Interviewer: A tryptophan stands out at this site, on a helix beside a strand of the target, S-adenosylmethionine decarboxylase proenzyme from unclassified Elusimicrobiota.

The target sequence, possibly a single domain, is: MKALGQHLILELYGCSAAALSSVTKVQDAMLKAARAADATIIDSIFHHFKPYGVSGVVVIAESHFAIHTWPEHRYASLDLYTCGEKTRPWQAFKVVKKIFKSTHFSVMKMERGLLPK

The starting 92-residue minibinder is: GKVTVEELKEKAKEYIDELPGVSDEEKEQLKDAAVNMLDMMKDEPQFKKDLQEYEDPGPLMEEVKDMIKLLFMDENGKVTAANGSNYRVSNQ

A model of the two together, with the target as the first chain:
């Protein structure tokens, strides 16, 4: 069975609380991650929540990247979902781990777009 | 292809065996993590193309070494906790 895409579901722990609190830093990180994945950026939206935390989505031609941060827990949940033939989602993972200075993580790779016969 | 995921796994294990200041237990943890990472990466579209295009493992091994250090070790070279899984929903 062939999947249309791959979804990296990330749990980033031990992150820089300062980086996770900054909407501009989170946006910059996610856009750099999309470029590192060789994804085609279409649009993005990022929102700072009171008192802290950022949520955002980058729409790419190949699907989307999403993030929600909890600076108070030094934690971020990310979705790196890519479809198509010419992407490097593991490079995106490398970028976000480096920028947020995550000390440890969990990653699940899920194949999606499992079309019924 | 010219380069296989199994070749990269073997070279990653050799690299890890030579890391200074890493205990035997930590080396085994890194090897398990690196093998699992490569199993997850083998389906990445551009990585699959790289395996077919390269004549030798050198360039890909430099990326693998960088990934091992960045994902599974801290700035002091200590092995950090990591968990990875390769998941596929069954078709029923």
């Amino acid at each position: 069975m062939k999947a249309l895409g791959q979804h990296l579901i990330l749990e980033l722990y031990g992150c820089s609380a300062a980086a996770l609190s900054s909407v501009t830093k989170v946006q910059d990180a996610m856009l750099k991650a999309a470029r590192a994945a060789d994804a085609t950026i279409i649009d993005s939206i990022f929102h700072h929540f009171k008192p802290y935390g950022v949520s955002g989505v980058v729409v790419i031609a190949e699907s989307h990247f999403a993030i929600h941060t909890w600076p108070e827990h030094r934690y971020a949940s990310l979705d790196l979902y890519t479809c198509g033939e010419k992407t490097r989602p593991w490079q995106a993972f490398k970028v976000v781990k480096k920028i947020f200075k995550s000390t440890h993580f969990s990653v699940m790779k899920m194949e999606r777009g499992l079309l019924p016969k | 292809g010219k380069v296989t995921v199994e070749e990269l796994k073997e070279k990653a294990k050799e690299y890890i065996d030579e890391l200074p200041g890493v205990s035997d237990e930590e080396k085994e943890q890194l090897k398990d993590a690196a093998v699992n990472m490569l199993d997850m990466m083998k389906d990445e579209p551009q990585f699959k193309k790289d395996l077919q295009e390269y004549e030798d493992p050198g360039p890909l091994m430099e990326e693998v070494k960088d990934m091992i250090k960045l994902l599974f070790m801290d700035e002091n070279g200590k092995v950090t906790a990591a968990n990875g899984s390769n998941y596929r929903v069954s078709n029923q």

How do they meet?

Designer: All the structures and binding effects here come from computational prediction, with none measured in a laboratory. The tryptophan is target W90, and the binder's second and fourth helices gather around it. Acidic binder residues pair with target R88, K94 and K109, while the binder's tail runs along the target strand carrying F105 and V107. The baseline is the best design so far, initially this one.

Interviewer: The first design combines D43E, F47V and F72M, all in helices. Binder D43 hydrogen-bonds to target Q6 and forms a salt bridge with K109, F47 grazes target R88, and F72 rests on target F105. Does predicted binding get worse or better?

Designer: Much worse, most likely. No reliable bound arrangement emerges, so there are no new contacts to show which edit is responsible.

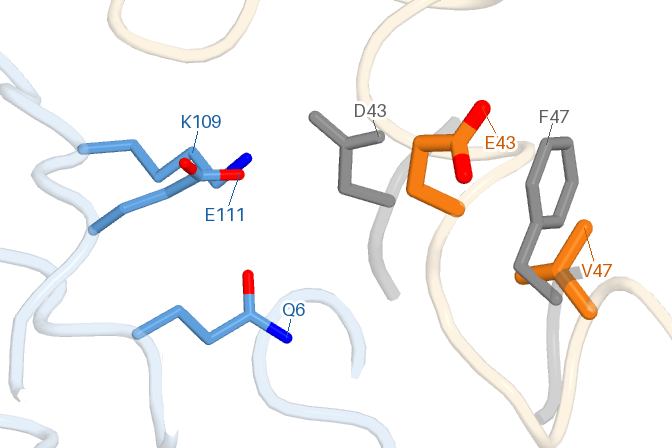
D43E and F47V near target Q6, K109 and E111, with old side chains gray, new ones orange and target residues blue. Each close-up shows one of several predicted models, with close polar atoms joined by dashes; the discussion ignores those that don't recur across predictions.

Interviewer: Next are M40I, E63D and N86D. In the binder's helices, M40 touches target W90, V107 and K109, and E63 bonds with target Q91 and K94. Its loop residue N86 hydrogen-bonds to target K109. Is this design predicted to bind more strongly?

Designer: No, it appears weaker. I40 loses target V107, D63 and D86 hold no lasting contacts, and the binder shifts, breaking its T80 bond to target T103. Shorter reach at 40 and 63 may contribute.

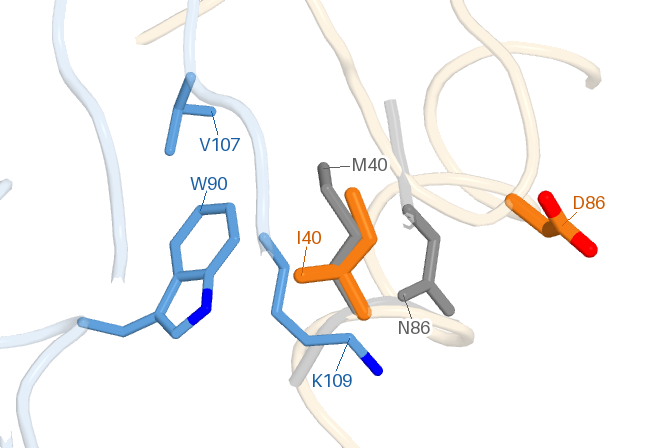
M40I and N86D with target W90, V107 and K109.

Interviewer: Binder S85, in a loop, pairs its backbone with target V107 and K109. Assume S85R is introduced. Is binding predicted to drop?

Designer: No, it's predicted to stay level, so the baseline stands. R85 keeps only the V107 pairing. Bonding through the backbone may explain the tolerance for such a different side chain.

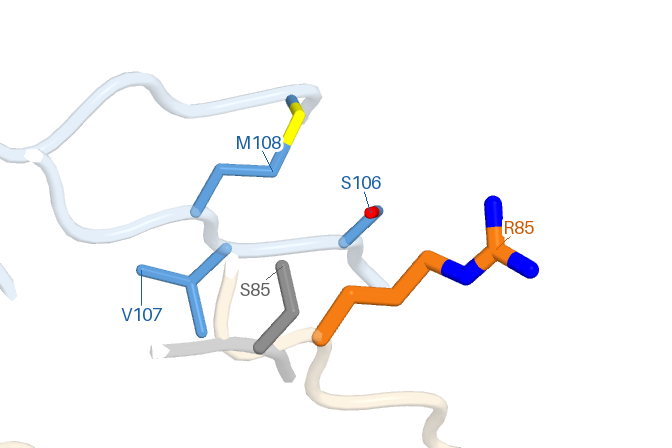
S85R beside target S106, V107 and M108.

Interviewer: Binder D50, in helix 3, forms a salt bridge with target R88, as D66, in helix 4, does with target K94. Does D50L with D66E help or hurt?

Designer: It hurts badly in the prediction, leaving no dependable placement. Leucine cannot form a salt bridge and glutamate moves its charge outward, so either could be at fault.

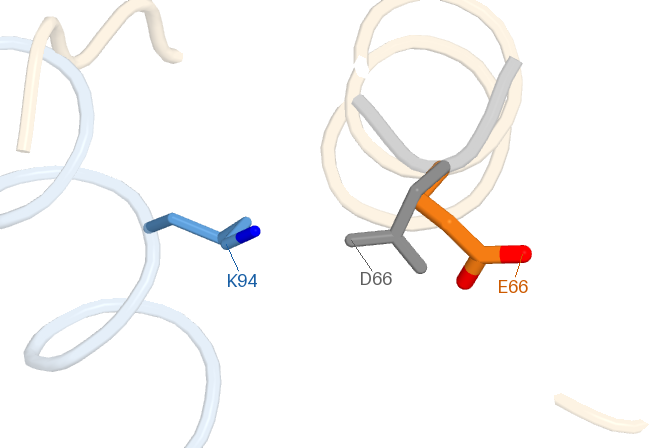
D66E near target K94, overlaid on the baseline pose.

Interviewer: Take E44P, F47Y and D50S. Binder E44, in a loop, lies against target R88, P89 and W90 and hydrogen-bonds to W90's backbone. F47 brushes target R88, and D50 pairs with its charge. Is the result a better or a worse binder?

Designer: A far worse one, as modelled, with no convincing complex. Proline constrains the loop and two acids vanish beside an arginine, all plausible causes.

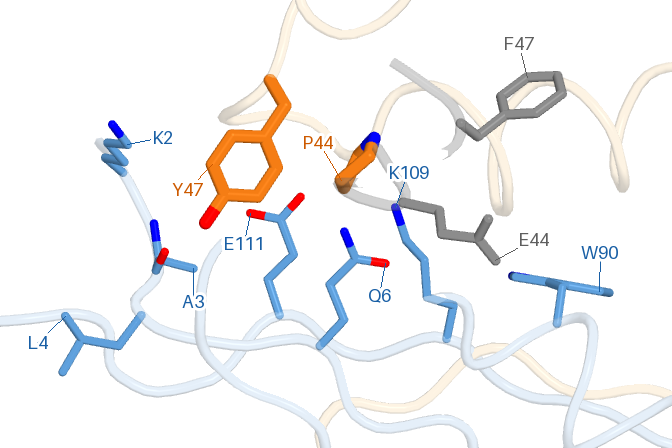
E44P and F47Y overlaid on the baseline pose, with target Q6, W90 and K109.

Interviewer: Binder M67, in helix 4, sits against target W90 and K94. True or false: M67I strengthens predicted binding.

Designer: False; it's predicted to weaken. I67 keeps K94 but loses W90, and binder T80 loses its bond to target T103. The shorter, branched isoleucine probably cannot reach the ring as flexible methionine does.

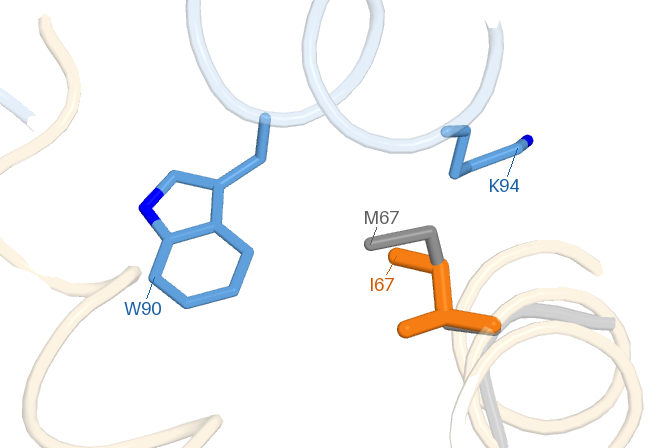
M67I with target W90 and K94.

Interviewer: Now two loop edits, A81S and S90N. Binder A81 skims target H104 and F105, while S90 has no regular partner. Is binding expected to get worse or better?

Designer: Most likely neither, and neither edit is kept. S81 skims the same residues, and N90 reaches target L114 without evident benefit.

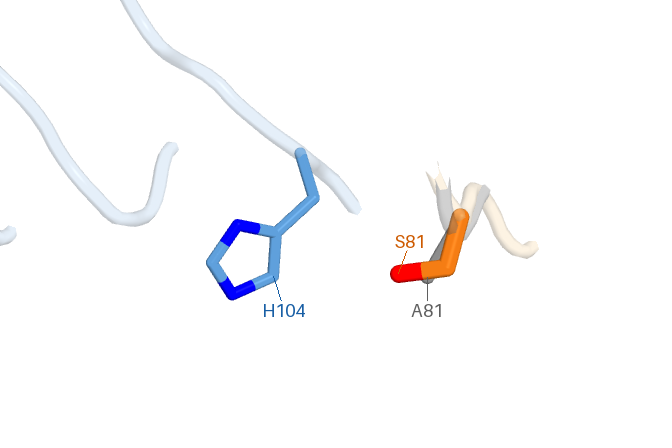
A81S beside target H104.

Interviewer: Consider E44A, N83D and N91Q, all in loops. Binder E44 contacts target R88 through W90, N83 pairs backbones with target F105 and V107 and touches S106, and N91 grazes target M1. Is stronger binding predicted?

Designer: No, it appears far weaker, and the binder's position becomes uncertain. Alanine cannot make glutamate's side-chain hydrogen bond, which may matter, though the other edits could contribute.

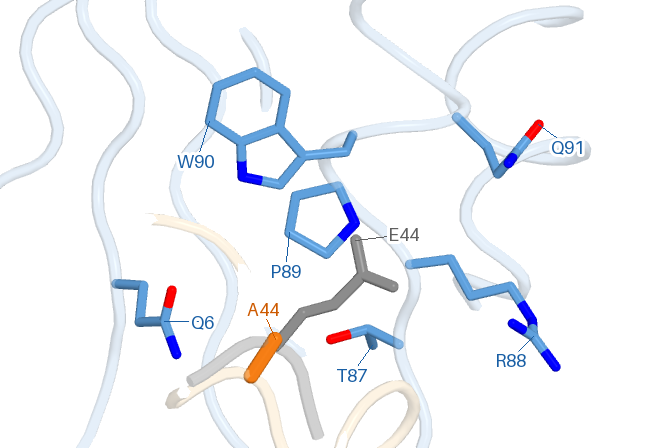
E44A overlaid on the baseline pose, near target R88, P89 and W90.

Interviewer: Binder M41, in helix 2, leans on target W90. On the binder's strand, its own R88 forms a salt bridge with target E111, and V89 brushes target L114. With M41V, R88Y and V89Y, is binding predicted to drop?

Designer: Yes, it's predicted to drop sharply, with no trustworthy arrangement. Reduced reach toward W90, a lost charge pair and added bulk are all candidates.

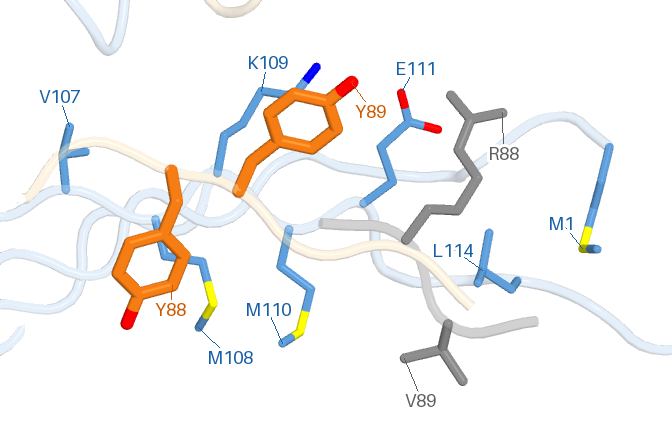
R88Y and V89Y overlaid on the baseline pose, near target M108, E111 and L114.

Interviewer: In helix 4, binder E63 bonds with target Q91 and K94. L70 touches target K94 and K98, its backbone bonding to K97, and L71 nestles against target F93, K97 and F105. Do E63G, L70V and L71K help or hurt?

Designer: They hurt greatly, by prediction, and no credible complex forms. Glycine may loosen the helix, and lysine would bring charge into an aromatic patch, but the effects cannot be separated.

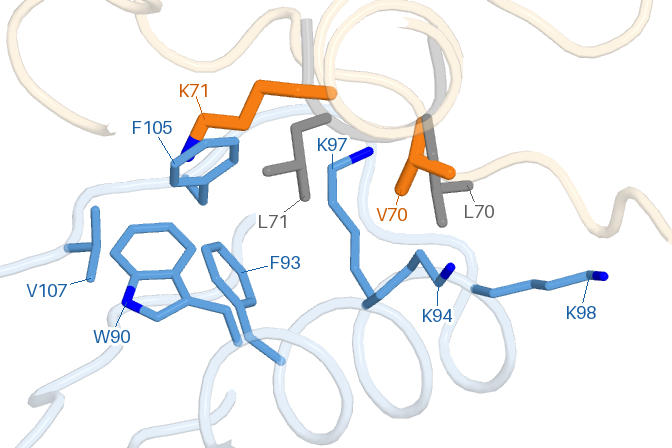
L71K and L70V overlaid on the baseline pose, with target F93, K94, K97, K98 and F105.

Interviewer: Binder M41 meets target W90, and P45, at the start of helix 3, meets target E85. Do M41V and P45Y make a better or a worse binder?

Designer: A much worse one is predicted, without a clear placement. Valine is short and poorly suited to helices, and proline may set the turn into helix 3, so either edit could disturb the fit.

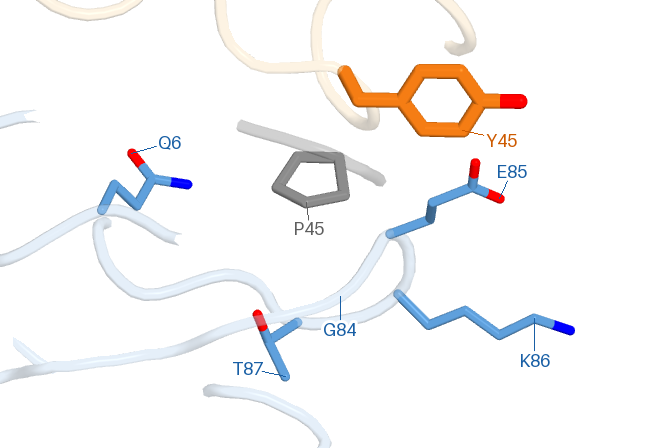
P45Y near target G84, E85, K86 and T87.

Interviewer: Binder L70 lies among target K94, K97 and K98, and A81 lightly touches target H104 and F105. True or false: L70T with A81S strengthens predicted binding.

Designer: True, predicted binding improves, and both edits enter the baseline. T70 keeps leucine's contacts, and S81 also grazes target T103. A small polar residue may suit those lysines, but neither edit appears alone. The contacts don't explain the gain, especially as binder E63 loses its salt bridge to target K94, and T80 its bond to target T103.

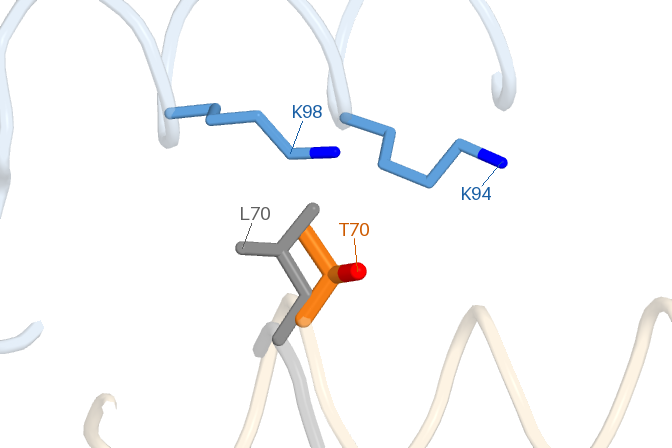
L70T with target K94 and K98.

Interviewer: On that baseline come M41A and R88P. Binder M41 rests on target W90, and binder R88 pairs with target E111. Does modelled binding get worse or better?

Designer: Worse, most likely. A41 still touches W90, but binder M37 and L71 lose contact with it, and P88 has no stable partner. Packing around the tryptophan may loosen, and proline, lacking both the charge and a backbone NH, may disrupt the strand.

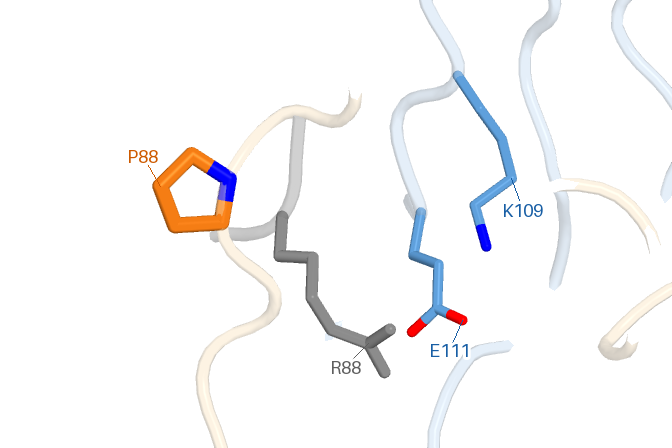
R88P near target K109 and E111.

Interviewer: Binder Y87, on the strand, lies against target M108 and pairs backbones with K109. Is Y87F predicted to bind more strongly?

Designer: Yes, it appears to, and it becomes the baseline. F87 occupies a different spot, against target W90, F105 and V107. Without its hydroxyl, the ring probably fits this hydrophobic patch more readily. The tail seems to slide along the target: binder N86 replaces N83 in backbone pairing with F105, and S85 replaces A82 against that residue. Binder L71 also gains a backbone bond to target K97.

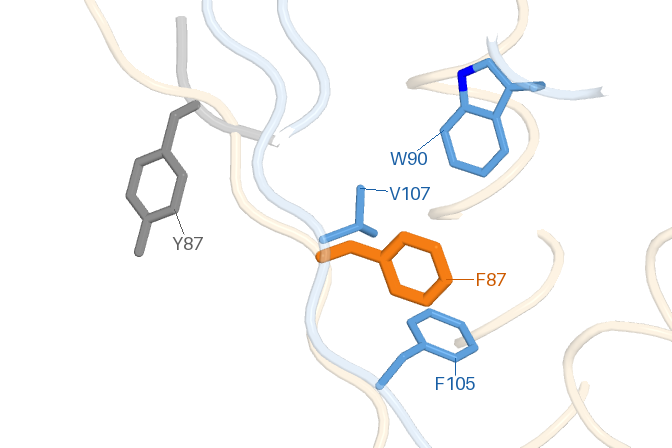
Y87F with target W90, F105 and V107, the old binder overlaid on the new pose.

Interviewer: Binder L51, in helix 3, and N83 have no consistent target contacts in this baseline. S90 now touches target M108 and M110 and pairs backbones with K109. Assume L51M, N83D and S90N are introduced. Is binding predicted to drop?

Designer: No, it's predicted to rise, and all three carry forward. M51 and D83 still lack partners, and N90 keeps serine's contacts. Binder N86 takes over from S85 against target F105, while losing its backbone pairing there and its contact with target S106. None of this clearly explains the improvement or singles out an edit.

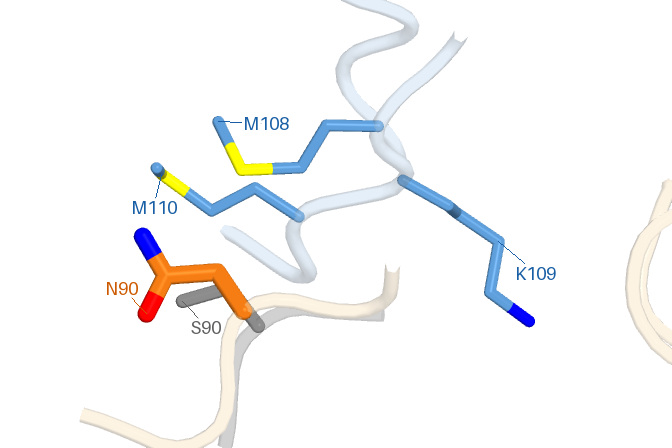
S90N with target M108, K109 and M110.

Interviewer: Binder K49, in helix 3, only brushes target K86. Does K49T help or hurt?

Designer: Neither, in the prediction, so it is left out. T49 brushes target E85 instead, suggesting a peripheral position.

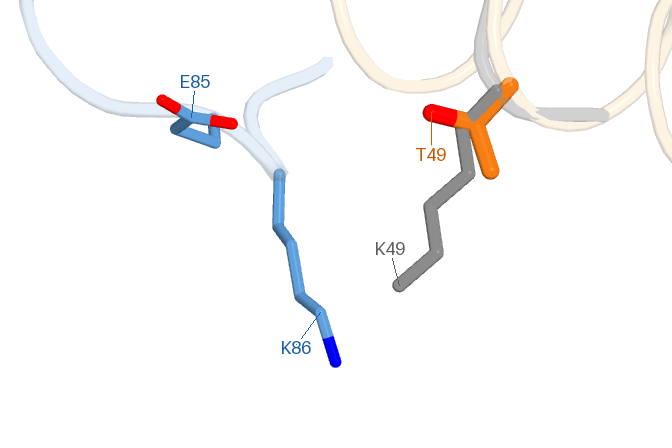
K49T near target E85 and K86.

Interviewer: Which design is best overall?

Designer: The one carrying L51M, L70T, A81S, N83D, Y87F and S90N. It is predicted to bind far better than the start, with a confidently modelled interface.

Its sequence is: GKVTVEELKEKAKEYIDELPGVSDEEKEQLKDAAVNMLDMMKDEPQFKKDMQEYEDPGPLMEEVKDMIKTLFMDENGKVTSADGSNFRVNNQ

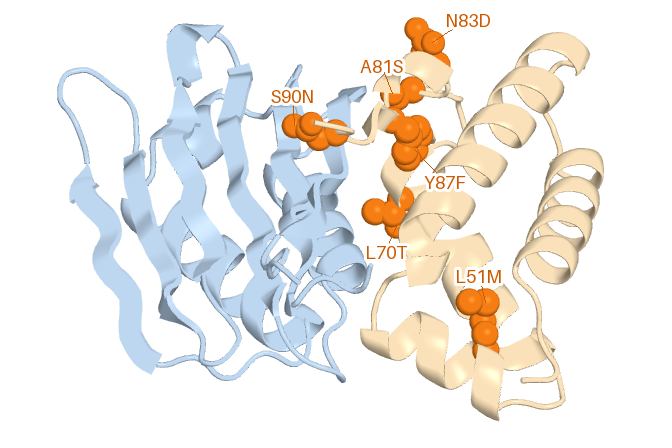
The final complex, with the target pale blue, the binder pale orange and side chains that differ from the start as orange spheres.

Interviewer: What does this target want from a binder?

Designer: The predictions favor hydrophobic cover for target W90, F93, F105 and V107, supplied by binder M40, M41, M67, L71, F72 and F87. Single edits give the clearest evidence: phenylalanine over tyrosine at 87, and methionine over isoleucine at 67.

Around that core, they favor acids facing the target's positive charges: binder D43 toward K109, D50 and E63 toward target R88, and D66 toward K94. Binder E44 holds the backbone of target W90, and small polar residues at 70 and 81 are favored as a pair. In the tail, binder N86, R88 and N90 pair backbones with the target strand at V107 and K109.

They argue against shortening the methionines around W90, stripping those acids, charging position 71 or putting proline at 44 or 88, though most of these cautions rest on combined edits. Context matters too: N83D occurs in both a far worse design and an improved one, so judge each edit against the baseline it joins.